Scientist: The target is acylphosphatase from Roseobacteraceae: MTRPIATEARIRGRVQGVAFRAWTQAQAEKQELRGWVTNNPDGSVSALFVGPKAIVDDMVAQLWGGPGAAVVEDVAAREVDIPAELPEVFMILR

The starting nanobody, numbered sequentially along the chain, is: DVQLVESGGGLVQPGGSLRLSCAASESFFIKNVMAWYRQGPGEQRELVAVINKEGKTRYADSVKGRFTISRDNAKNMVYLLMSNLRPEDTAVYYCNRVSSEPWGQGTQVTVSS

Predicted structure:
């Protein structure tokens, strides 16, 4: 039985103003992942994904593509502790 | 329907090299993040390497520095150059779009004396 993991990612490139957060939410919901995605003041996007390791790894790999208008230059990811308080669904944080 | 064909596997001695190839029947790869996965005996399939539409790459820590993923969009091909192979690299290797089905049959890589 596979325990869930949590991975925090920071995505850099032309990733704001291109529907990146909405696209991320849609992909995460399709894969039944929990977590969140948000825009950072420096123009990057941050996200947290919680779920089975194989599914989380695939989600992080998808971030390298993004929606069609995005140009992804880097995705920095690290495993983190699963947050004690976590949304029931995947959310966009404002 | 898109048909994925992995090839280039085989039996190789430790320290050896192989180049795996992945072809699709259509321009399947051009706009997608493509990946190589592997599944060893009794193990779950794991992500090995990814390459995005711009050619940016990322590798699993276990293969970083030894494996190189590349793509040729004109030929609709993705490659995995494997160097300094070790017995623990023994697996069936698969290519696919990330988070996609169906899977191809894969190509067997066996690293043994």
């Amino acid at each position: 039985m596979t325990r869930p993991i949590a991975t925090e990612a920071r995505i850099r490139g032309r990733v704001q103003g291109v529907a990146f957060r909405a696209w991320t939410q849609a992909q995460a919901e399709k894969q039944e992942l929990r977590g969140w995605v948000t825009n950072n003041p420096d123009g990057s996007v941050s996200a947290l994904f919680v779920g089975p390791k194989a599914i989380v790894d695939d989600m992080v790999a998808q971030l390298w593509g993004g929606p069609g208008a995005a140009v992804v230059e880097d995705v920095a990811a690290r495993e983190v502790d699963i947050p004690a308080e976590l949304p029931e669904v995947f959310m966009i944080l404002r | 329907d898109v048909q994925l064909v992995e090839s280039g596997g085989g039996l190789v001695q430790p320290g050896g090299s192989l180049r795996l190839s992945c072809a699709a029947s259509e321009s399947f790869f051009i706009k997608n993040v493509m990946a190589w996965y592997r599944q060893g005996p009794g193990e779950q399939r794991e992500l090995v390497a990814v390459i995005n539409k711009e050619g940016k790459t990322r590798y699993a820590d276990s293969v970083k520095g030894r494996f190189t993923i590349s793509r040729d969009n004109a030929k609709n091909m993705v490659y995995l150059l494997m160097s300094n192979l070790r017995p623990e690299d023994t697996a069936v290797y698969y290519c696919n779009r990330v988070s996609s089905e169906p899977w191809g049959q894969g190509t067997q890589v066996t690293v043994s004396s």

Colleague: All the structures and outcomes here are model predictions, and none has been checked by experiment.

Scientist: Would V33D/N52L be worth keeping in the nanobody?

Colleague: No, predicted binding declines sharply. In the starting design, our reference, V33 in CDR1 and N52 in CDR2 both lie against the target's W64, and N52 hydrogen-bonds to the backbone of target W64 and V72. The variant has no reliable pose. Leucine can't make those bonds, and aspartate puts a charge beside an aromatic ring, so either could be responsible.

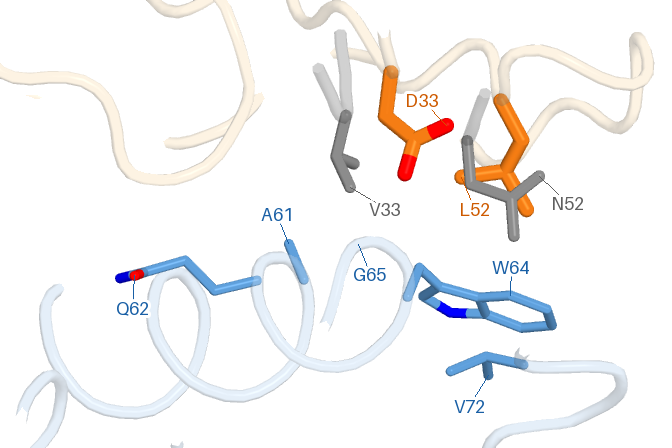
V33D/N52L near target W64 and V72, with old side chains gray, new ones orange and target residues blue. Throughout, dashed lines are the polar contacts of just the one model drawn; the text follows the consensus of the predictions, so the two can differ.

Scientist: Up, down or flat: predicted binding after R58Q?

Colleague: Up, by a lot. The binder's R58, in CDR2, lies against target W64 and hydrogen-bonds to the target's V75 backbone. Glutamine gives up that bond but both touches W64 and hydrogen-bonds to it, so a shorter, neutral amide seems to suit this spot. Elsewhere, framework L47 gains contact with target D57, while binder K53 loses its bond to the target's G65 backbone. This becomes the reference.

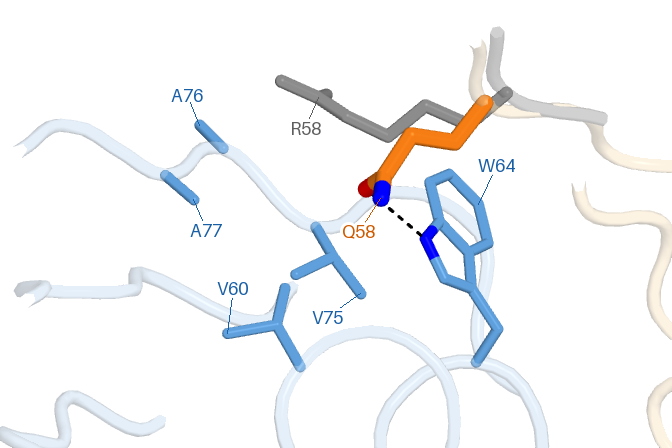
R58Q beside target V60, W64 and V75.

Scientist: Is binding preserved in the N52K/S99D variant?

Colleague: No, it's predicted to be greatly reduced. The model can't place it with confidence. Lysine is probably too long to reproduce N52's backbone bonds. S99, in CDR3, hydrogen-bonds to target Q31 and Q62, and an aspartate there would sit near the target's acidic D58. The two effects can't be separated.

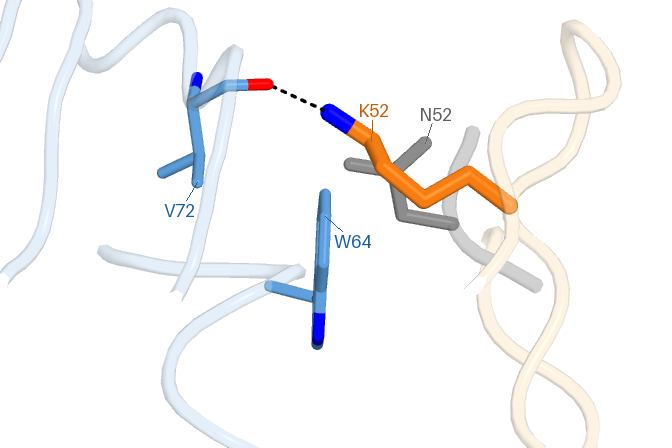
N52K next to target W64 and V72.

Scientist: Would K56G/S99A be worth adopting?

Colleague: Yes, predicted binding improves. K56, in CDR2, rests against target W64 and E73, whereas glycine only grazes W64. Alanine at 99 trades serine's hydrogen bonds for packing against target D58 and Q62. Glycine may ease the CDR2 turn, or the methyl group may fit better than a hydroxyl, but neither gets the credit alone. Both enter the reference.

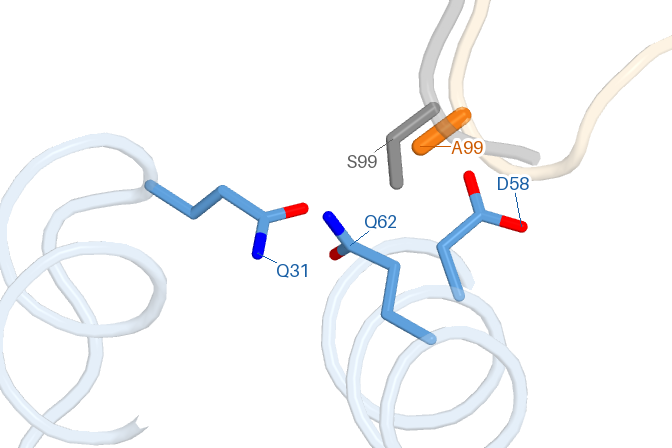
S99A with target Q31, D58 and Q62.

Scientist: Which way does binding go with Q58A/A99M?

Colleague: Steeply down, in the prediction. Alanine at binder position 58 still touches target W64 but loses the hydrogen bond to it. Methionine at 99 keeps contact with target D58 and Q62 and also reaches Q31. That extra reach doesn't rescue the pair. I suspect the lost bond, though methionine's bulk could also hurt.

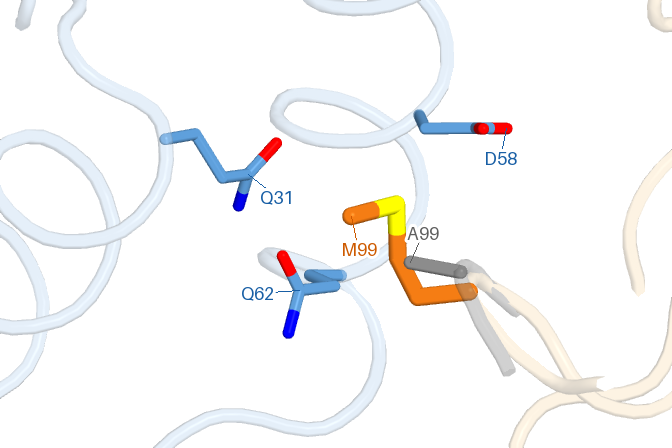
A99M among target Q31, D58 and Q62.

Scientist: Does binding hold up with V33F?

Colleague: No, the model has it much weaker and finds no dependable pose. This substitution comes alone, so position 33 clearly matters. Valine sits against target W64, and although aromatic rings often stack well, there's probably no room for a second ring here.

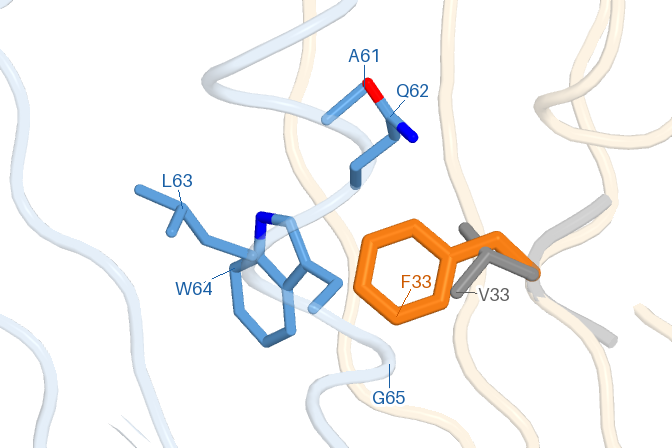
V33F laid onto the reference's pose, near target A61, W64 and G65.

Scientist: Is N52D/G56A one to keep?

Colleague: No, expected binding falls a long way, and the pose becomes uncertain. Aspartate is about the size of asparagine, but it adds a charge and lacks the amide NH₂ that can donate hydrogen bonds to the target backbone at W64 and V72. That's a plausible cause, although alanine also removes glycine's flexibility at binder position 56.

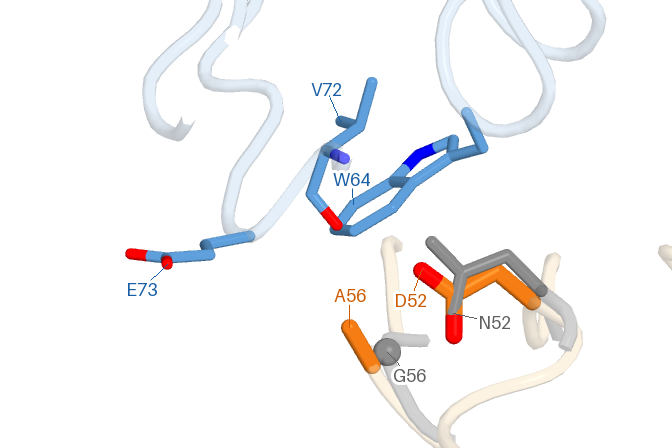
N52D/G56A beside target W64, V72 and E73.

Scientist: Up, down or flat for N52Y/T57I?

Colleague: Far down, by prediction, with no convincing placement. Tyrosine replaces the small amide bonded to the target backbone with a large ring. The binder's T57, in CDR2, only brushes target W64, so I'd suspect position 52 first, but isoleucine isn't cleared.

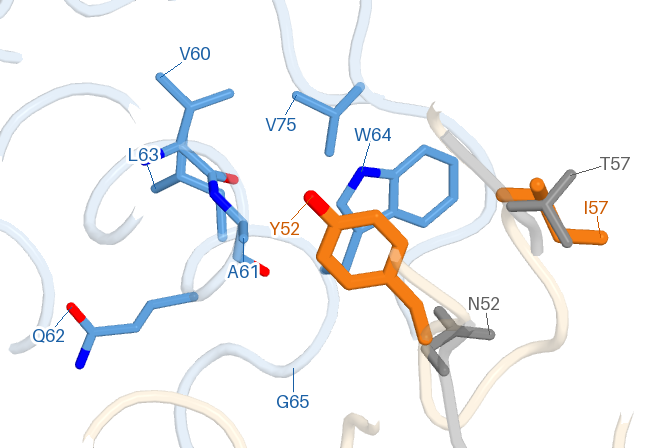
N52Y/T57I superimposed on the reference's pose, around target V60, W64 and V75.

Scientist: Is binding retained with V33Y/G56Y?

Colleague: No, computed binding is much reduced. Two big rings replace small residues bordering target W64, and no trustworthy pose emerges. Given the round with phenylalanine alone at 33, crowding there could be enough, which leaves tyrosine at 56 hard to judge.

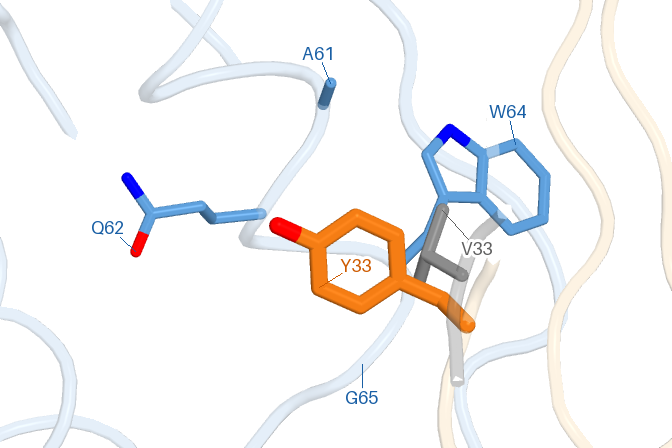
V33Y near target A61, Q62, W64 and G65.

Scientist: Would V50I be worth carrying forward?

Colleague: No, predicted binding drops heavily. V50, in CDR2, nestles against A61 and W64 on the target helix. Isoleucine is similarly hydrophobic and only one carbon larger, yet the model no longer settles on a pose. I infer a very close fit.

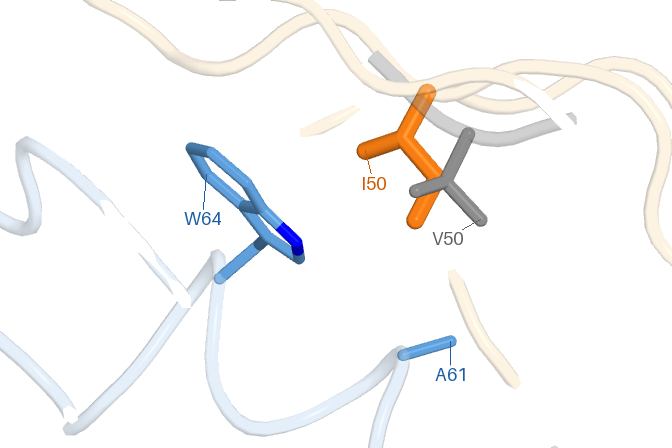
V50I alongside target A61 and W64.

Scientist: Where does G56A/T57L take binding?

Colleague: Well down, according to the model. Alanine at 56 makes fuller contact with target W64 than glycine does, and leucine at 57 skims it as threonine does. Binder Q58 gains a bond to the target's V75 backbone, while binder L47 loses contact with target D57. The nanobody may sit a little differently, but these contacts don't explain so large a loss.

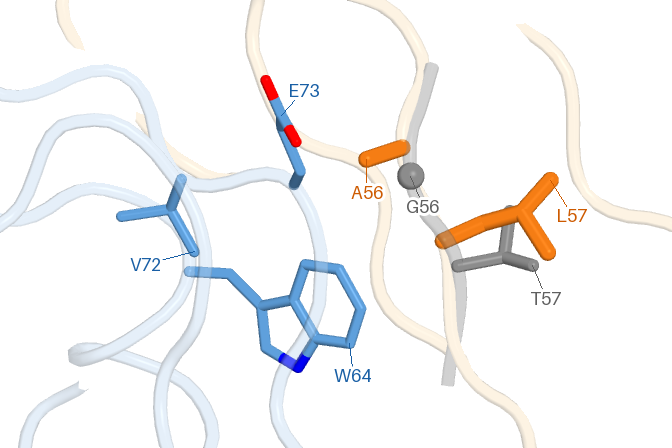
G56A/T57L with target W64, V72 and E73.

Scientist: Does binding survive V33A/T57S?

Colleague: No, it's predicted to be far weaker, and the placement is unreliable. Both side chains shrink. Alanine may leave a gap where valine meets target W64, suggesting that position 33 needs filling as well as not overfilling. But serine at 57 could contribute by loosening CDR2.

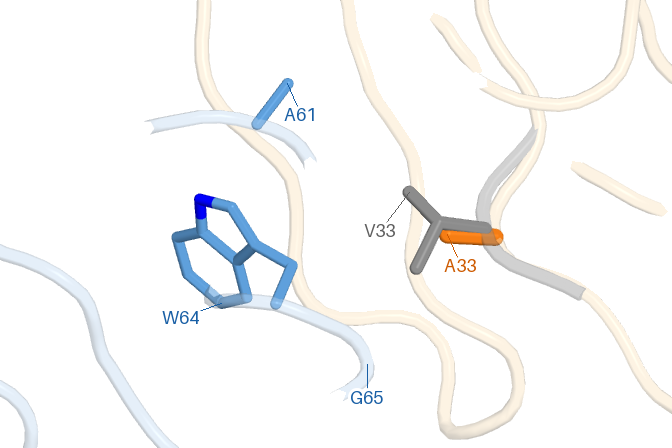
V33A overlaid on the reference's pose, beside target A61, W64 and G65.

Scientist: Should we keep N52Y/Q58R?

Colleague: No, modelled binding declines severely, without a credible pose. The pair removes both binder amides that hydrogen-bond to target W64. Arginine at 58 is already known to fare worse than glutamine in these predictions, but the starting design docks with it, so tyrosine probably adds trouble of its own.

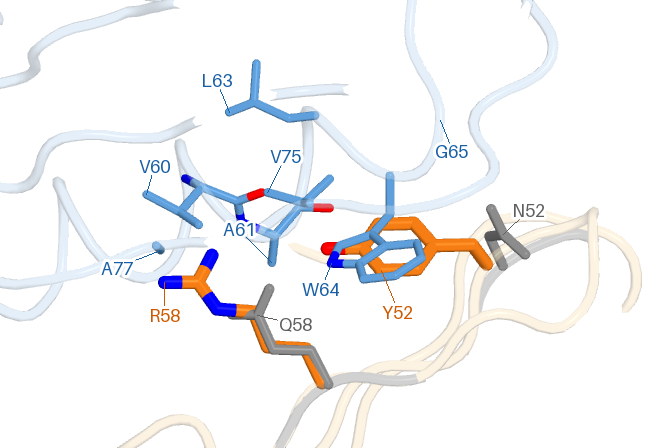
N52Y/Q58R laid onto the reference's pose, near target W64, V75 and A77.

Scientist: Up, down or flat with V50K?

Colleague: Sharply down in the model, which can't dock it with any certainty. A long, charged side chain replaces valine against target A61 and W64. Burying a charge is costly, but since isoleucine also does badly, size or shape alone may be the obstacle.

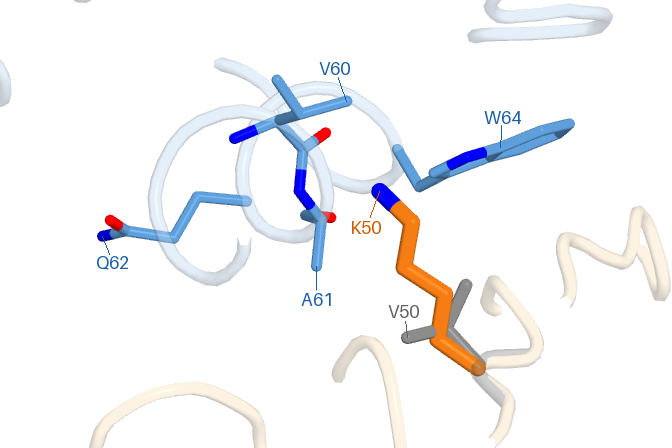
V50K placed on the reference's pose, among target V60, A61, Q62 and W64.

Scientist: Is binding preserved with N52A/Q58R?

Colleague: No, the prediction is much poorer. Alanine at 52 still touches target W64 but makes neither backbone bond, and arginine at 58 only brushes target V60, W64 and A77. Binder V50 also loses contact with W64, and binder E54 with target V71. The two amides may together hold CDR2 against the target.

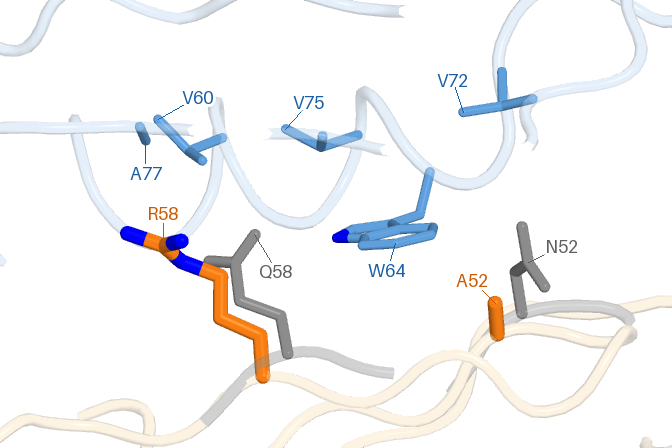
N52A/Q58R around target W64, V72 and A77.

Scientist: If we adopted F29A/I30G, would it be worth keeping?

Colleague: Yes, binding is predicted to improve. Neither CDR1 position touches the target consistently, before or after, so contacts don't explain the gain. Removing two bulky hydrophobic side chains might let the loop settle differently, but that's conjecture, and I can't say which matters. Both join the reference.

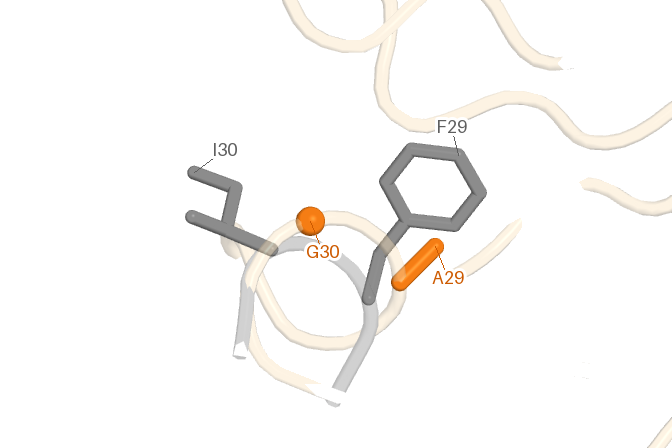
F29A/I30G, with no target residue close enough to be drawn.

Scientist: Which direction for V33P/N52S?

Colleague: Down substantially, as computed, with no well-defined pose. Proline constrains the binder's backbone where valine meets target W64. Serine can hydrogen-bond, but it may be too short to link the target's W64 and V72 as asparagine does. Either could account for it.

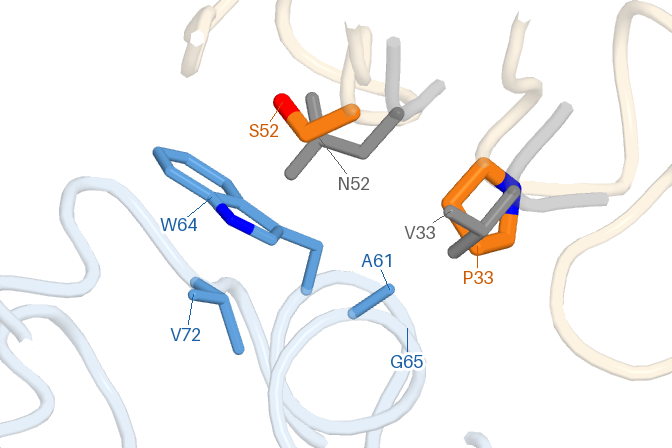
V33P/N52S near target A61, W64, G65 and V72.

Scientist: Is binding maintained with T57W?

Colleague: No, it's expected to weaken greatly. Tryptophan makes only glancing contact with target W64, just like threonine, so the contacts offer no explanation. Perhaps threonine supports the shape of CDR2, which would fit the poor results of the pairs containing isoleucine, leucine or serine there.

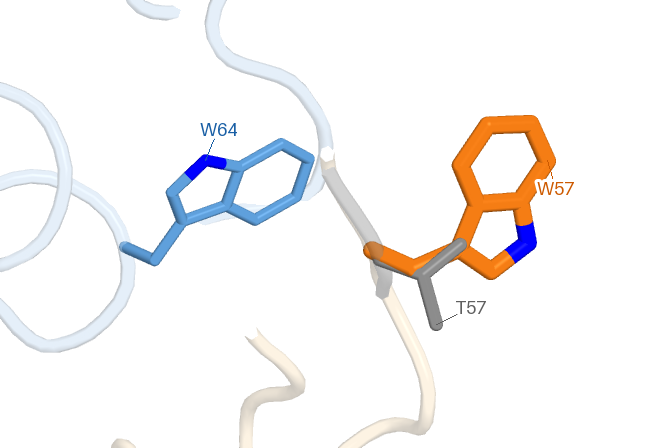
T57W next to target W64.

Scientist: Which design comes out best overall?

Colleague: The one carrying F29A/I30G/K56G/R58Q/S99A, which has a confidently modelled interface and is predicted to bind far better than the start: DVQLVESGGGLVQPGGSLRLSCAASESFAGKNVMAWYRQGPGEQRELVAVINKEGGTQYADSVKGRFTISRDNAKNMVYLLMSNLRPEDTAVYYCNRVASEPWGQGTQVTVSS

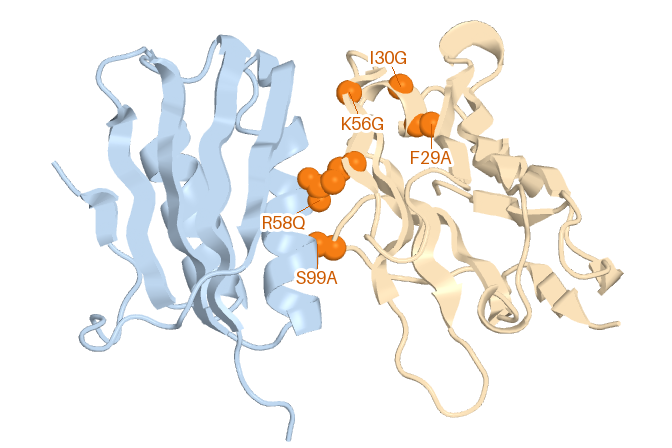
The whole final complex, with the target pale blue, the binder pale orange and side chains that differ from the start as orange spheres.

Scientist: So what does this target want from a binder?

Colleague: The predictions favor a close fit around its W64. On the binder, that means compact valines at 33 and 50, asparagine at 52 to bond with the target's W64 and V72 backbone, and glutamine at 58 to bond with W64.

Along the same target helix, the binder's framework L47 meets D57 and Y37 hydrogen-bonds to D58, while V98 and A99 in CDR3 cover D58 and Q62, with V98 also reaching A61. Binder E54 rests on the target strand at V71. Of these, only 99 is varied, so the others' needs are uncertain.

The predictions also favor keeping the binder's T57, and small residues at 29, 30, 56 and 99, though those gains come in pairs. They argue against extra bulk at 33 or 50, tryptophan at 57 and arginine at 58. Every variant replacing N52 also fares badly, though always with a second substitution.